# Fitting a nanobody to a Rap1a domain protein, swap by swap

The starting design is a nanobody (VHH) that sits against a bacterial Rap1a immunity protein domain-containing protein. Its three binding loops, CDR1, CDR2 and CDR3, cover a helical surface and the loop at the end of the target chain.

Target sequence: MQRLPISLAAVLFSLPASAFDTSTQMTGAGFSSACTRANESWIGFCNGYIQAAVDSVQKSDGICIPSGTTRTELVTLVEKAITGSDQLKALNANEAVHLVMRQSYPCP

Starting nanobody: EVQLLESGGGLVQPGGSLRLSCAASGFDGVILSMSWVRQAPGKGPEWVSGINIKSGRTYYADSVKGRFTISRDNSKNTLYLQMNSLRAEDTAVYYCAKTLITSTGVIIDYRGQGTLVTVSS

Numbering runs sequentially along each chain, with no antibody scheme. Target residues are marked as such, and all others belong to the nanobody. Every structure and binding effect here is computed, not measured.

In CDR1, V30 rests on target K80 and A81, and L32 on target A81, V100 and Q103. In CDR2, N52, K54 and R57 follow the target's tail from Q103 to C107. CDR3 lays L100, T102 and I107 across target Q87, L88 and L99, while K98, I101 and D109 supply hydrogen bonds.

Each mutant is made from, and compared with, the best design so far, called the template. Only an improvement replaces it.

## Position 33 and the far end of CDR3

What happens with S to H at position 33, V to Q at position 106 and I to Y at position 108?

Prediction: The trio is expected to reduce affinity. In the template, S33 grazes target Q103, I108 grazes target Q87, and V106 has no stable partner. The mutant cannot be placed reliably, so contacts do not reveal which swap is responsible.

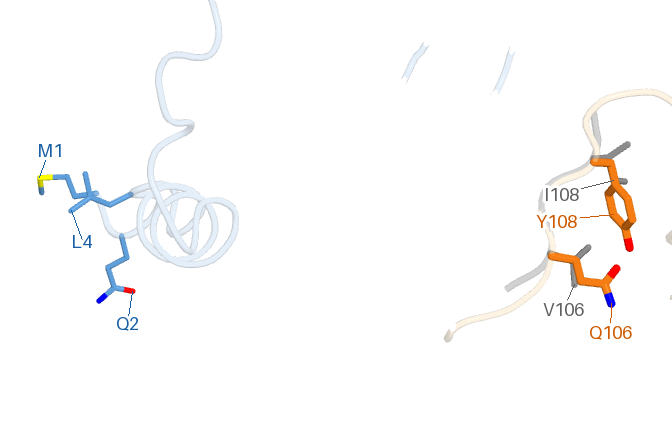
I to Y at position 108 and V to Q at position 106 near target M1, Q2 and L4, with old side chains gray, new ones orange and target residues blue. Only one of the repeated predictions is pictured each time, with dashes for its possible hydrogen bonds; only those that persist from model to model count as bonds in the text.

What about I to V at position 107?

Prediction: Modelled affinity holds steady. Both side chains lie against target Q87, so isoleucine's extra carbon seems to add little.

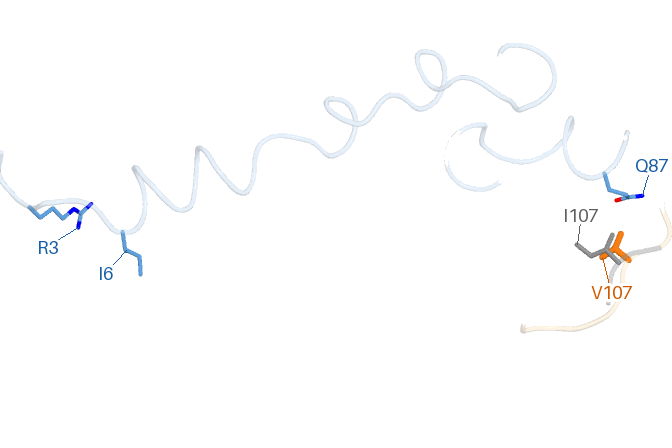
I to V at position 107, with target R3, I6 and Q87.

How does CDR3 take T to R at position 104 with G to P at position 105?

Prediction: Predicted affinity stays about level. Neither position holds the target before or after, but contacts change elsewhere, perhaps because proline restricts the loop. T102 gains a hydrogen bond to target Q103 as the I101 backbone loses one, while R57 slips off target P106 and L100 off target L99.

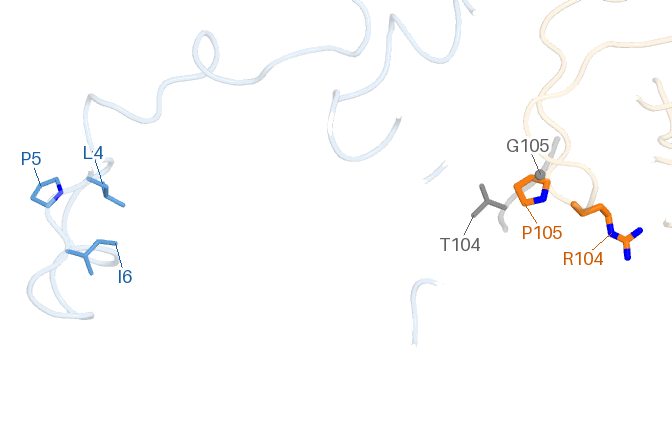
G to P at position 105 and T to R at position 104, with target L4, P5 and I6.

## Around target Q103, P106 and Q87

What does N to L at position 52 do?

Prediction: Predicted affinity rises sharply, and this mutant becomes the template. N52 hydrogen-bonds to the backbone of target Q103, whereas leucine lies against target P106. Proline's ring offers a nonpolar surface, and covering it is probably worth more than a hydrogen bond that competes with water.

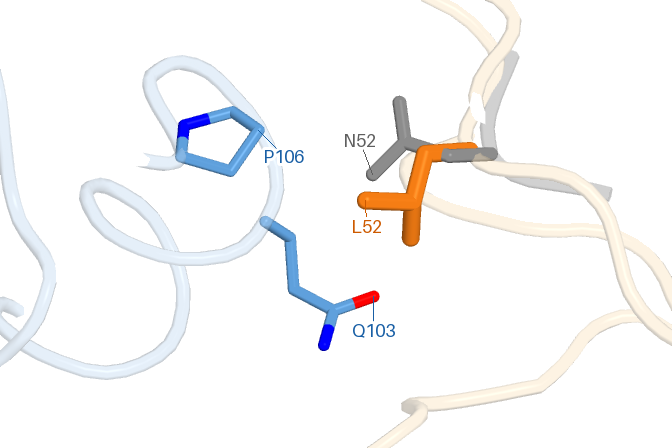
N to L at position 52, with target Q103 and P106.

What follows from S to A at position 33 plus I to L at position 107?

Prediction: The pair is expected to enhance affinity, and both swaps are carried forward. In the template, S33 now hydrogen-bonds to target Q103. Alanine only brushes that residue, while L52 gains contact with it. L107 rests on target Q87 as isoleucine does. This mutant alone cannot divide the credit.

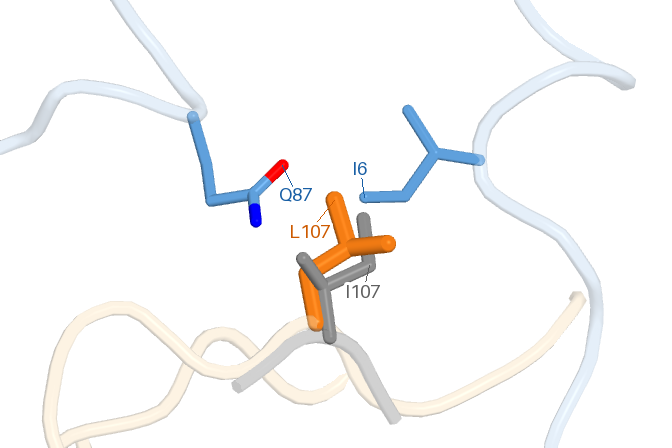
I to L at position 107 near target I6 and Q87, with the old binder laid onto the new pose.

## The helical face and its borders

How do L to Y at position 32, K to E at position 98 and D to Q at position 109 fare?

Prediction: Computed affinity falls steeply. In the template, L32 nestles among target A81, V100 and Q103, K98 hydrogen-bonds to the backbone of target G84, and D109 bonds to target S85 and Q87. The mutant has no trustworthy pose. Tyrosine may crowd the site, and glutamate cannot donate lysine's hydrogen bond, but neither cause is isolated.

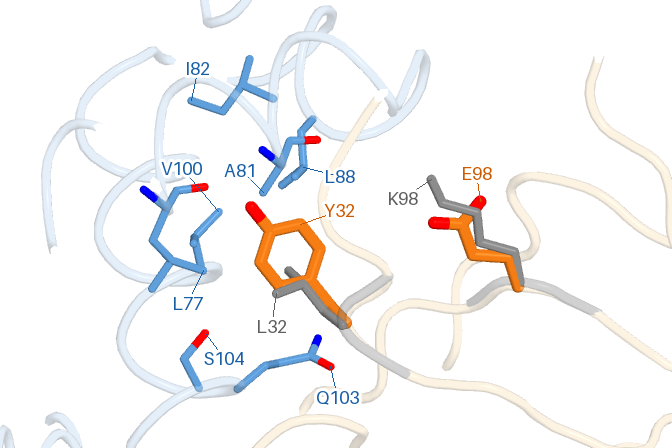
L to Y at position 32 and K to E at position 98, overlaid on the template's pose near target A81, L88, V100 and Q103.

And S to L at position 55, K to T at position 98 and D to H at position 109?

Prediction: These swaps are expected to reduce affinity greatly. S55 touches target P106 in the template, but no dependable arrangement emerges for the mutant. This mutant and the previous one both replace K98 and D109, hinting that their bonds around target G84 to Q87 matter.

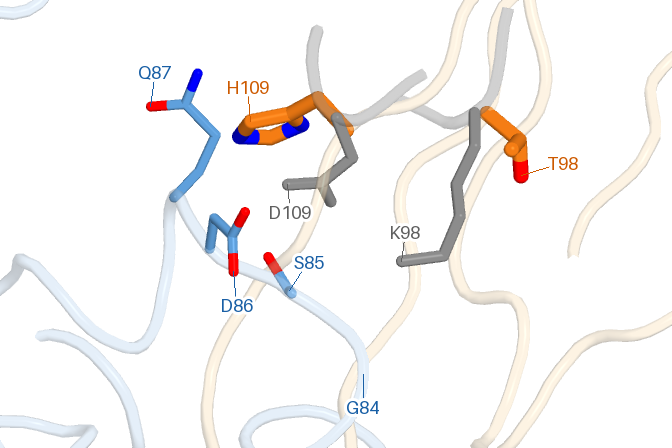
D to H at position 109 and K to T at position 98, overlaid on the template's pose beside target G84 to Q87.

What comes of L to F at position 52, L to K at position 100 and G to V at position 105?

Prediction: Predicted affinity drops far below the template's. Before the swaps, L52 covers target Q103 and P106, L100 meets target L88, L99 and Q103, and G105 has no lasting contact. A charged lysine facing target leucines is a plausible liability, though the pose is too uncertain to confirm it.

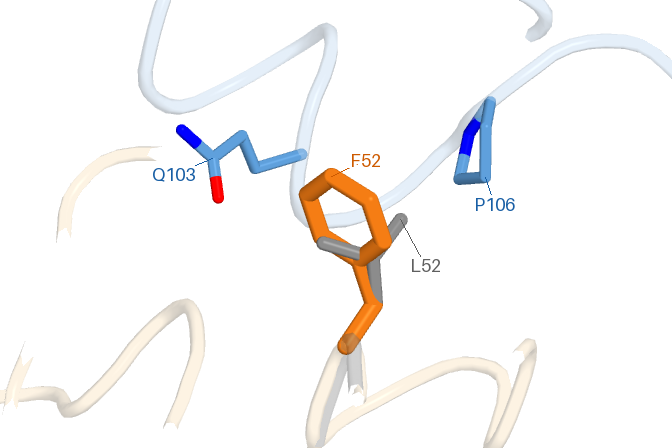
L to F at position 52, overlaid on the template's pose beside target Q103 and P106.

## Facing target Q87, L99 and Q103

Does L to T at position 107 make a difference?

Prediction: Modelled affinity falls. Threonine, shorter and more polar, only skims target Q87, and L100 shifts toward that residue and away from target L99. Since similarly sized valine matches isoleucine here, nonpolar character probably matters alongside reach.

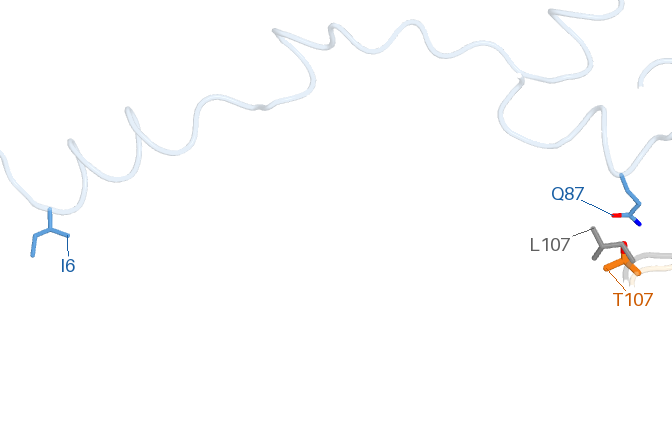
L to T at position 107, with target I6 and Q87.

What about going back, with A to S at position 33?

Prediction: Expected affinity is essentially unchanged, so the template keeps alanine. Serine restores the hydrogen bond to target Q103, and L100 picks up target Q87, with no evident benefit. This points to L107 as the source of the earlier paired gain, perhaps because its branching fits target Q87 better.

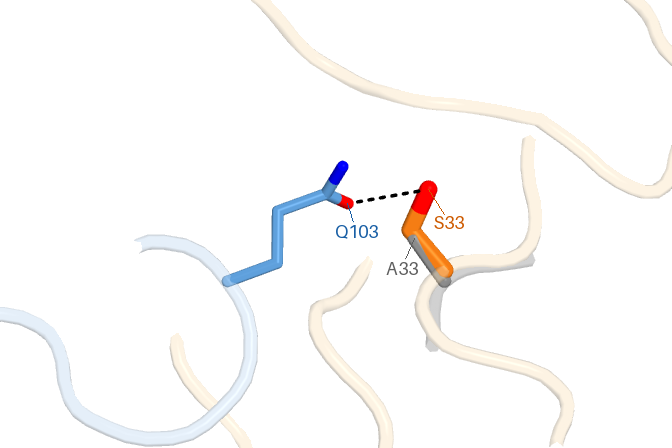
A to S at position 33, with target Q103.

What is the effect of I to N at position 101 with T to W at position 102?

Prediction: A large loss of affinity is expected. The I101 backbone hydrogen-bonds to target Q103, and T102 leans on target L99. N101 only grazes those residues, and W102 finds no stable contact, although L100 gains target Q87. Asparagine has the same backbone atoms, so the lost bond suggests that the loop sits differently, possibly to accommodate tryptophan.

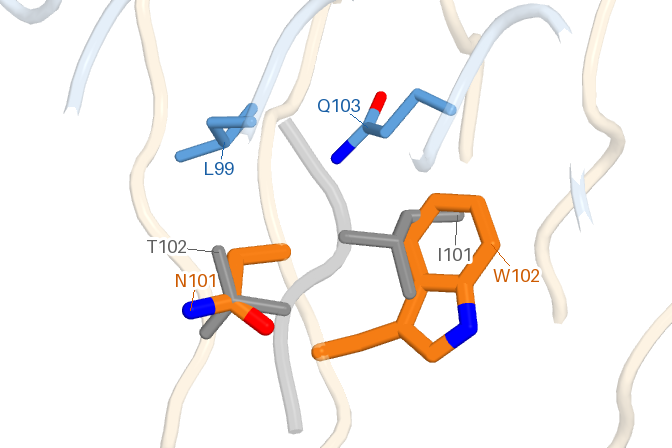
I to N at position 101 and T to W at position 102, with target L99 and Q103.

## CDR2 and the target's tail

How does L to A at position 52 turn out?

Prediction: This swap is expected to reduce affinity. Leucine spans target Q103 and P106, while alanine scarcely reaches the first and misses the second. Leucine's advantage over asparagine therefore seems to need its larger nonpolar surface.

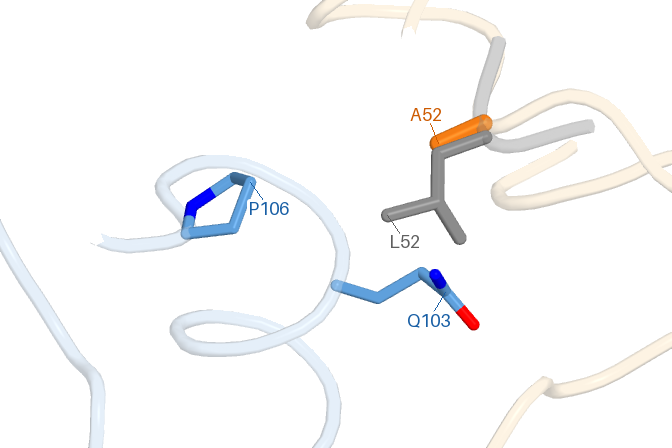
L to A at position 52, with target Q103 and P106.

What happens with A to S at position 33, K to I at position 54 and S to A at position 55?

Prediction: Predicted affinity rises, and all three swaps enter the template. Position 33 only brushes target Q103 either way. K54 contacts target S104 and Y105, while isoleucine keeps just target S104, and A55 sits on target P106 as serine does. Because the swap at 33 is neutral alone, the gain probably comes from a less polar CDR2, though 54 and 55 cannot be separated.

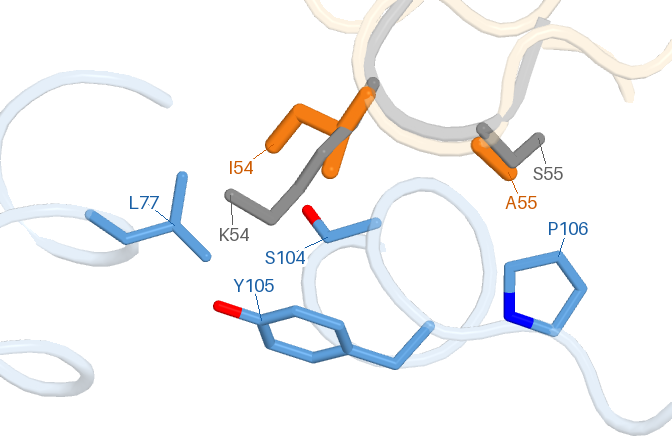
K to I at position 54 and S to A at position 55, with target L77, S104, Y105 and P106.

Where do R to E at position 57 and L to S at position 100 lead?

Prediction: Computed affinity plunges. In the template, R57 lies on target P106 and hydrogen-bonds to the backbone of target C107, while L100 covers target L88 and L99. The mutant's placement is unresolved. Glutamate reverses arginine's charge and serine removes most of leucine's nonpolar surface, so either could be responsible.

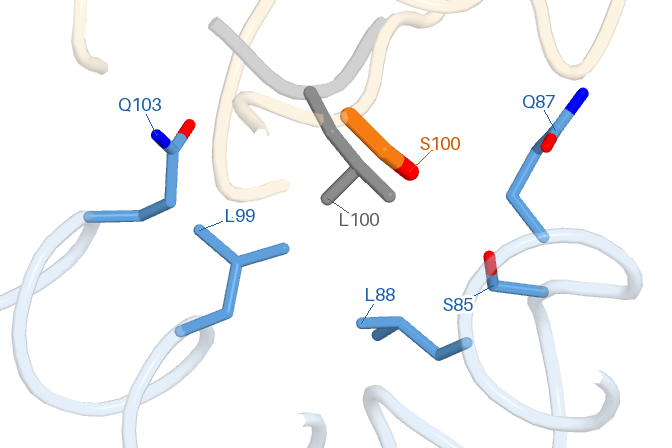
L to S at position 100, overlaid on the template's pose near target Q87, L88, L99 and Q103.

What of I to F at position 54, A to L at position 55 and I to L at position 101?

Prediction: Affinity is expected to fall. F54 keeps target S104 and adds target L77, L55 stays on target P106, and L101 retains the backbone bond to target Q103. These contacts do not explain the decline.

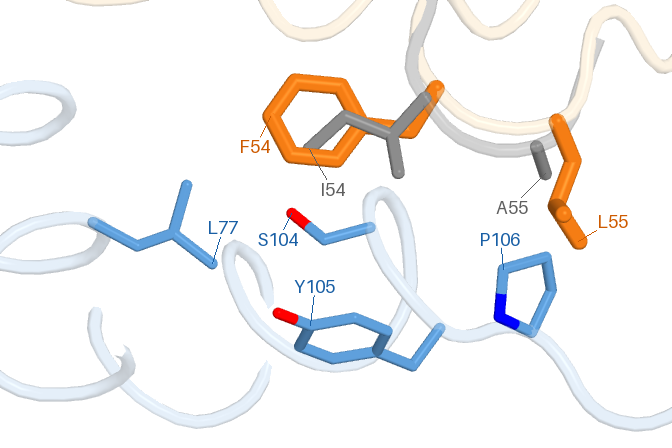
I to F at position 54 and A to L at position 55, with target L77, S104, Y105 and P106.

## Along the target's helices

What does I to Y at position 108 do by itself?

Prediction: Modelled affinity hardly moves. Both residues hydrogen-bond to target Q87 through their backbone, which may explain the tolerance. The first mutant's loss thus more likely involves H33 or Q106, although its template differs.

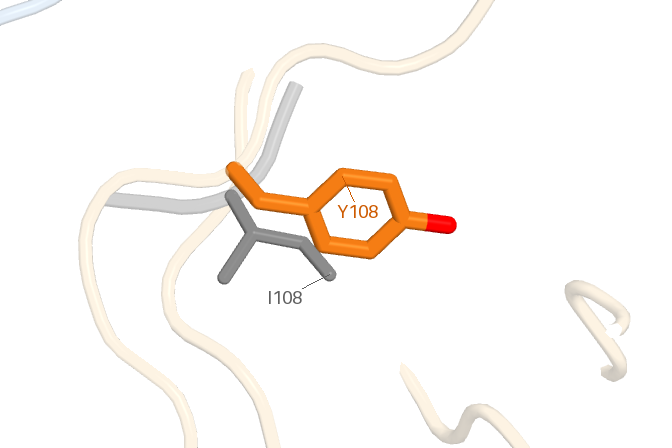
I to Y at position 108, with no target residue close enough to draw.

And V to L at position 30?

Prediction: No appreciable change in affinity is expected. Both residues touch target L77, K80 and A81. Leucine adds a backbone-to-backbone hydrogen bond with target K80, without apparent benefit.

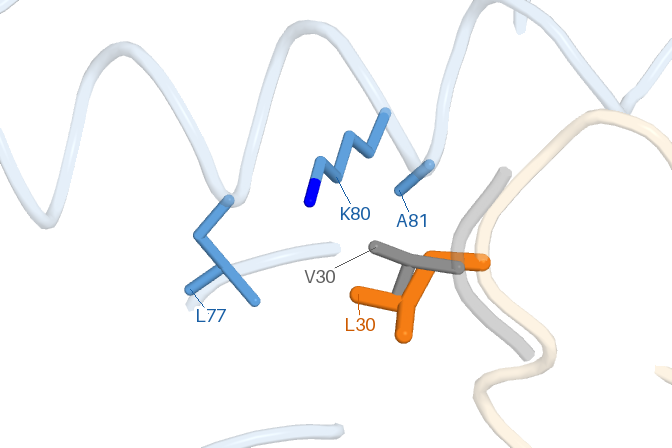
V to L at position 30, with target L77, K80 and A81.

How does L to A at position 52 combine with I to F at position 101?

Prediction: Predicted affinity falls sharply. Alanine again gives up target P106 and nearly loses target Q103. F101 keeps the backbone bond and presses against target Q103, but the nanobody shifts and V30 leaves target L77. The loss exceeds that of A52 alone on an earlier template, suggesting that phenylalanine adds a cost.

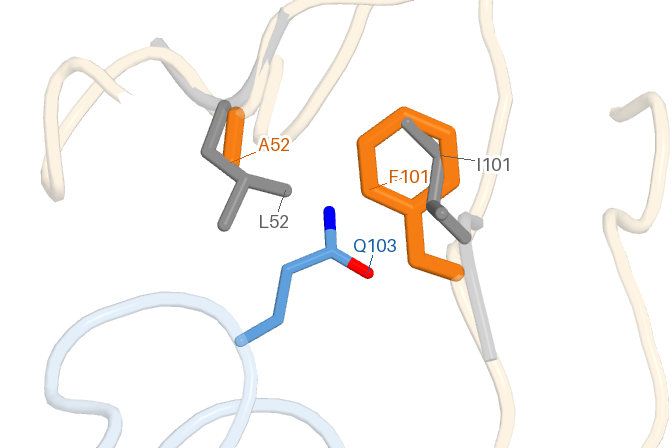
I to F at position 101 and L to A at position 52 near target Q103, with the old binder laid onto the new pose.

## The whole interface

The best design carries N to L at position 52, K to I at position 54, S to A at position 55 and I to L at position 107, with position 33 back at serine. Its modelled interface is confident, and its predicted affinity is far above the starting design's.

Final nanobody: EVQLLESGGGLVQPGGSLRLSCAASGFDGVILSMSWVRQAPGKGPEWVSGILIIAGRTYYADSVKGRFTISRDNSKNTLYLQMNSLRAEDTAVYYCAKTLITSTGVLIDYRGQGTLVTVSS

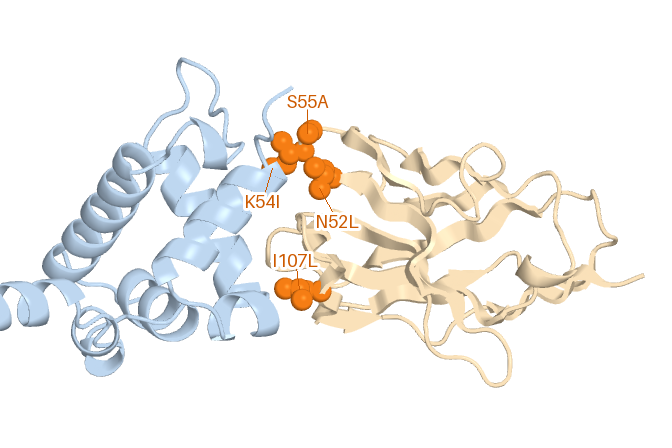
The final complex, with the target pale blue, the binder pale orange and side chains that differ from the start as orange spheres.

The predictions favor moderately sized nonpolar side chains against the target's tail. Leucine at 52, covering target Q103 and P106, has the clearest support, with I54 and A55 favored as a pair. Against target Q87, leucine at 107 appears preferable to isoleucine, valine or threonine.

They also favor keeping nonpolar L32 and L100 on the helices, I101 and compact T102 beside target Q103 and L99, and the hydrogen-bonding side chains of R57, K98 and D109. That evidence comes from combined swaps, so each residue's share is uncertain. There is more freedom at 30 (valine or leucine), 33 (serine or alanine) and 108 (isoleucine or tyrosine).

The predictions argue against shrinking 52 or making 107 polar and, more tentatively, against polar residues at 100, charge reversals at 57 or 98, and large aromatics at 101 or 102. On this surface, they reward well-fitted nonpolar contact more than an extra hydrogen bond.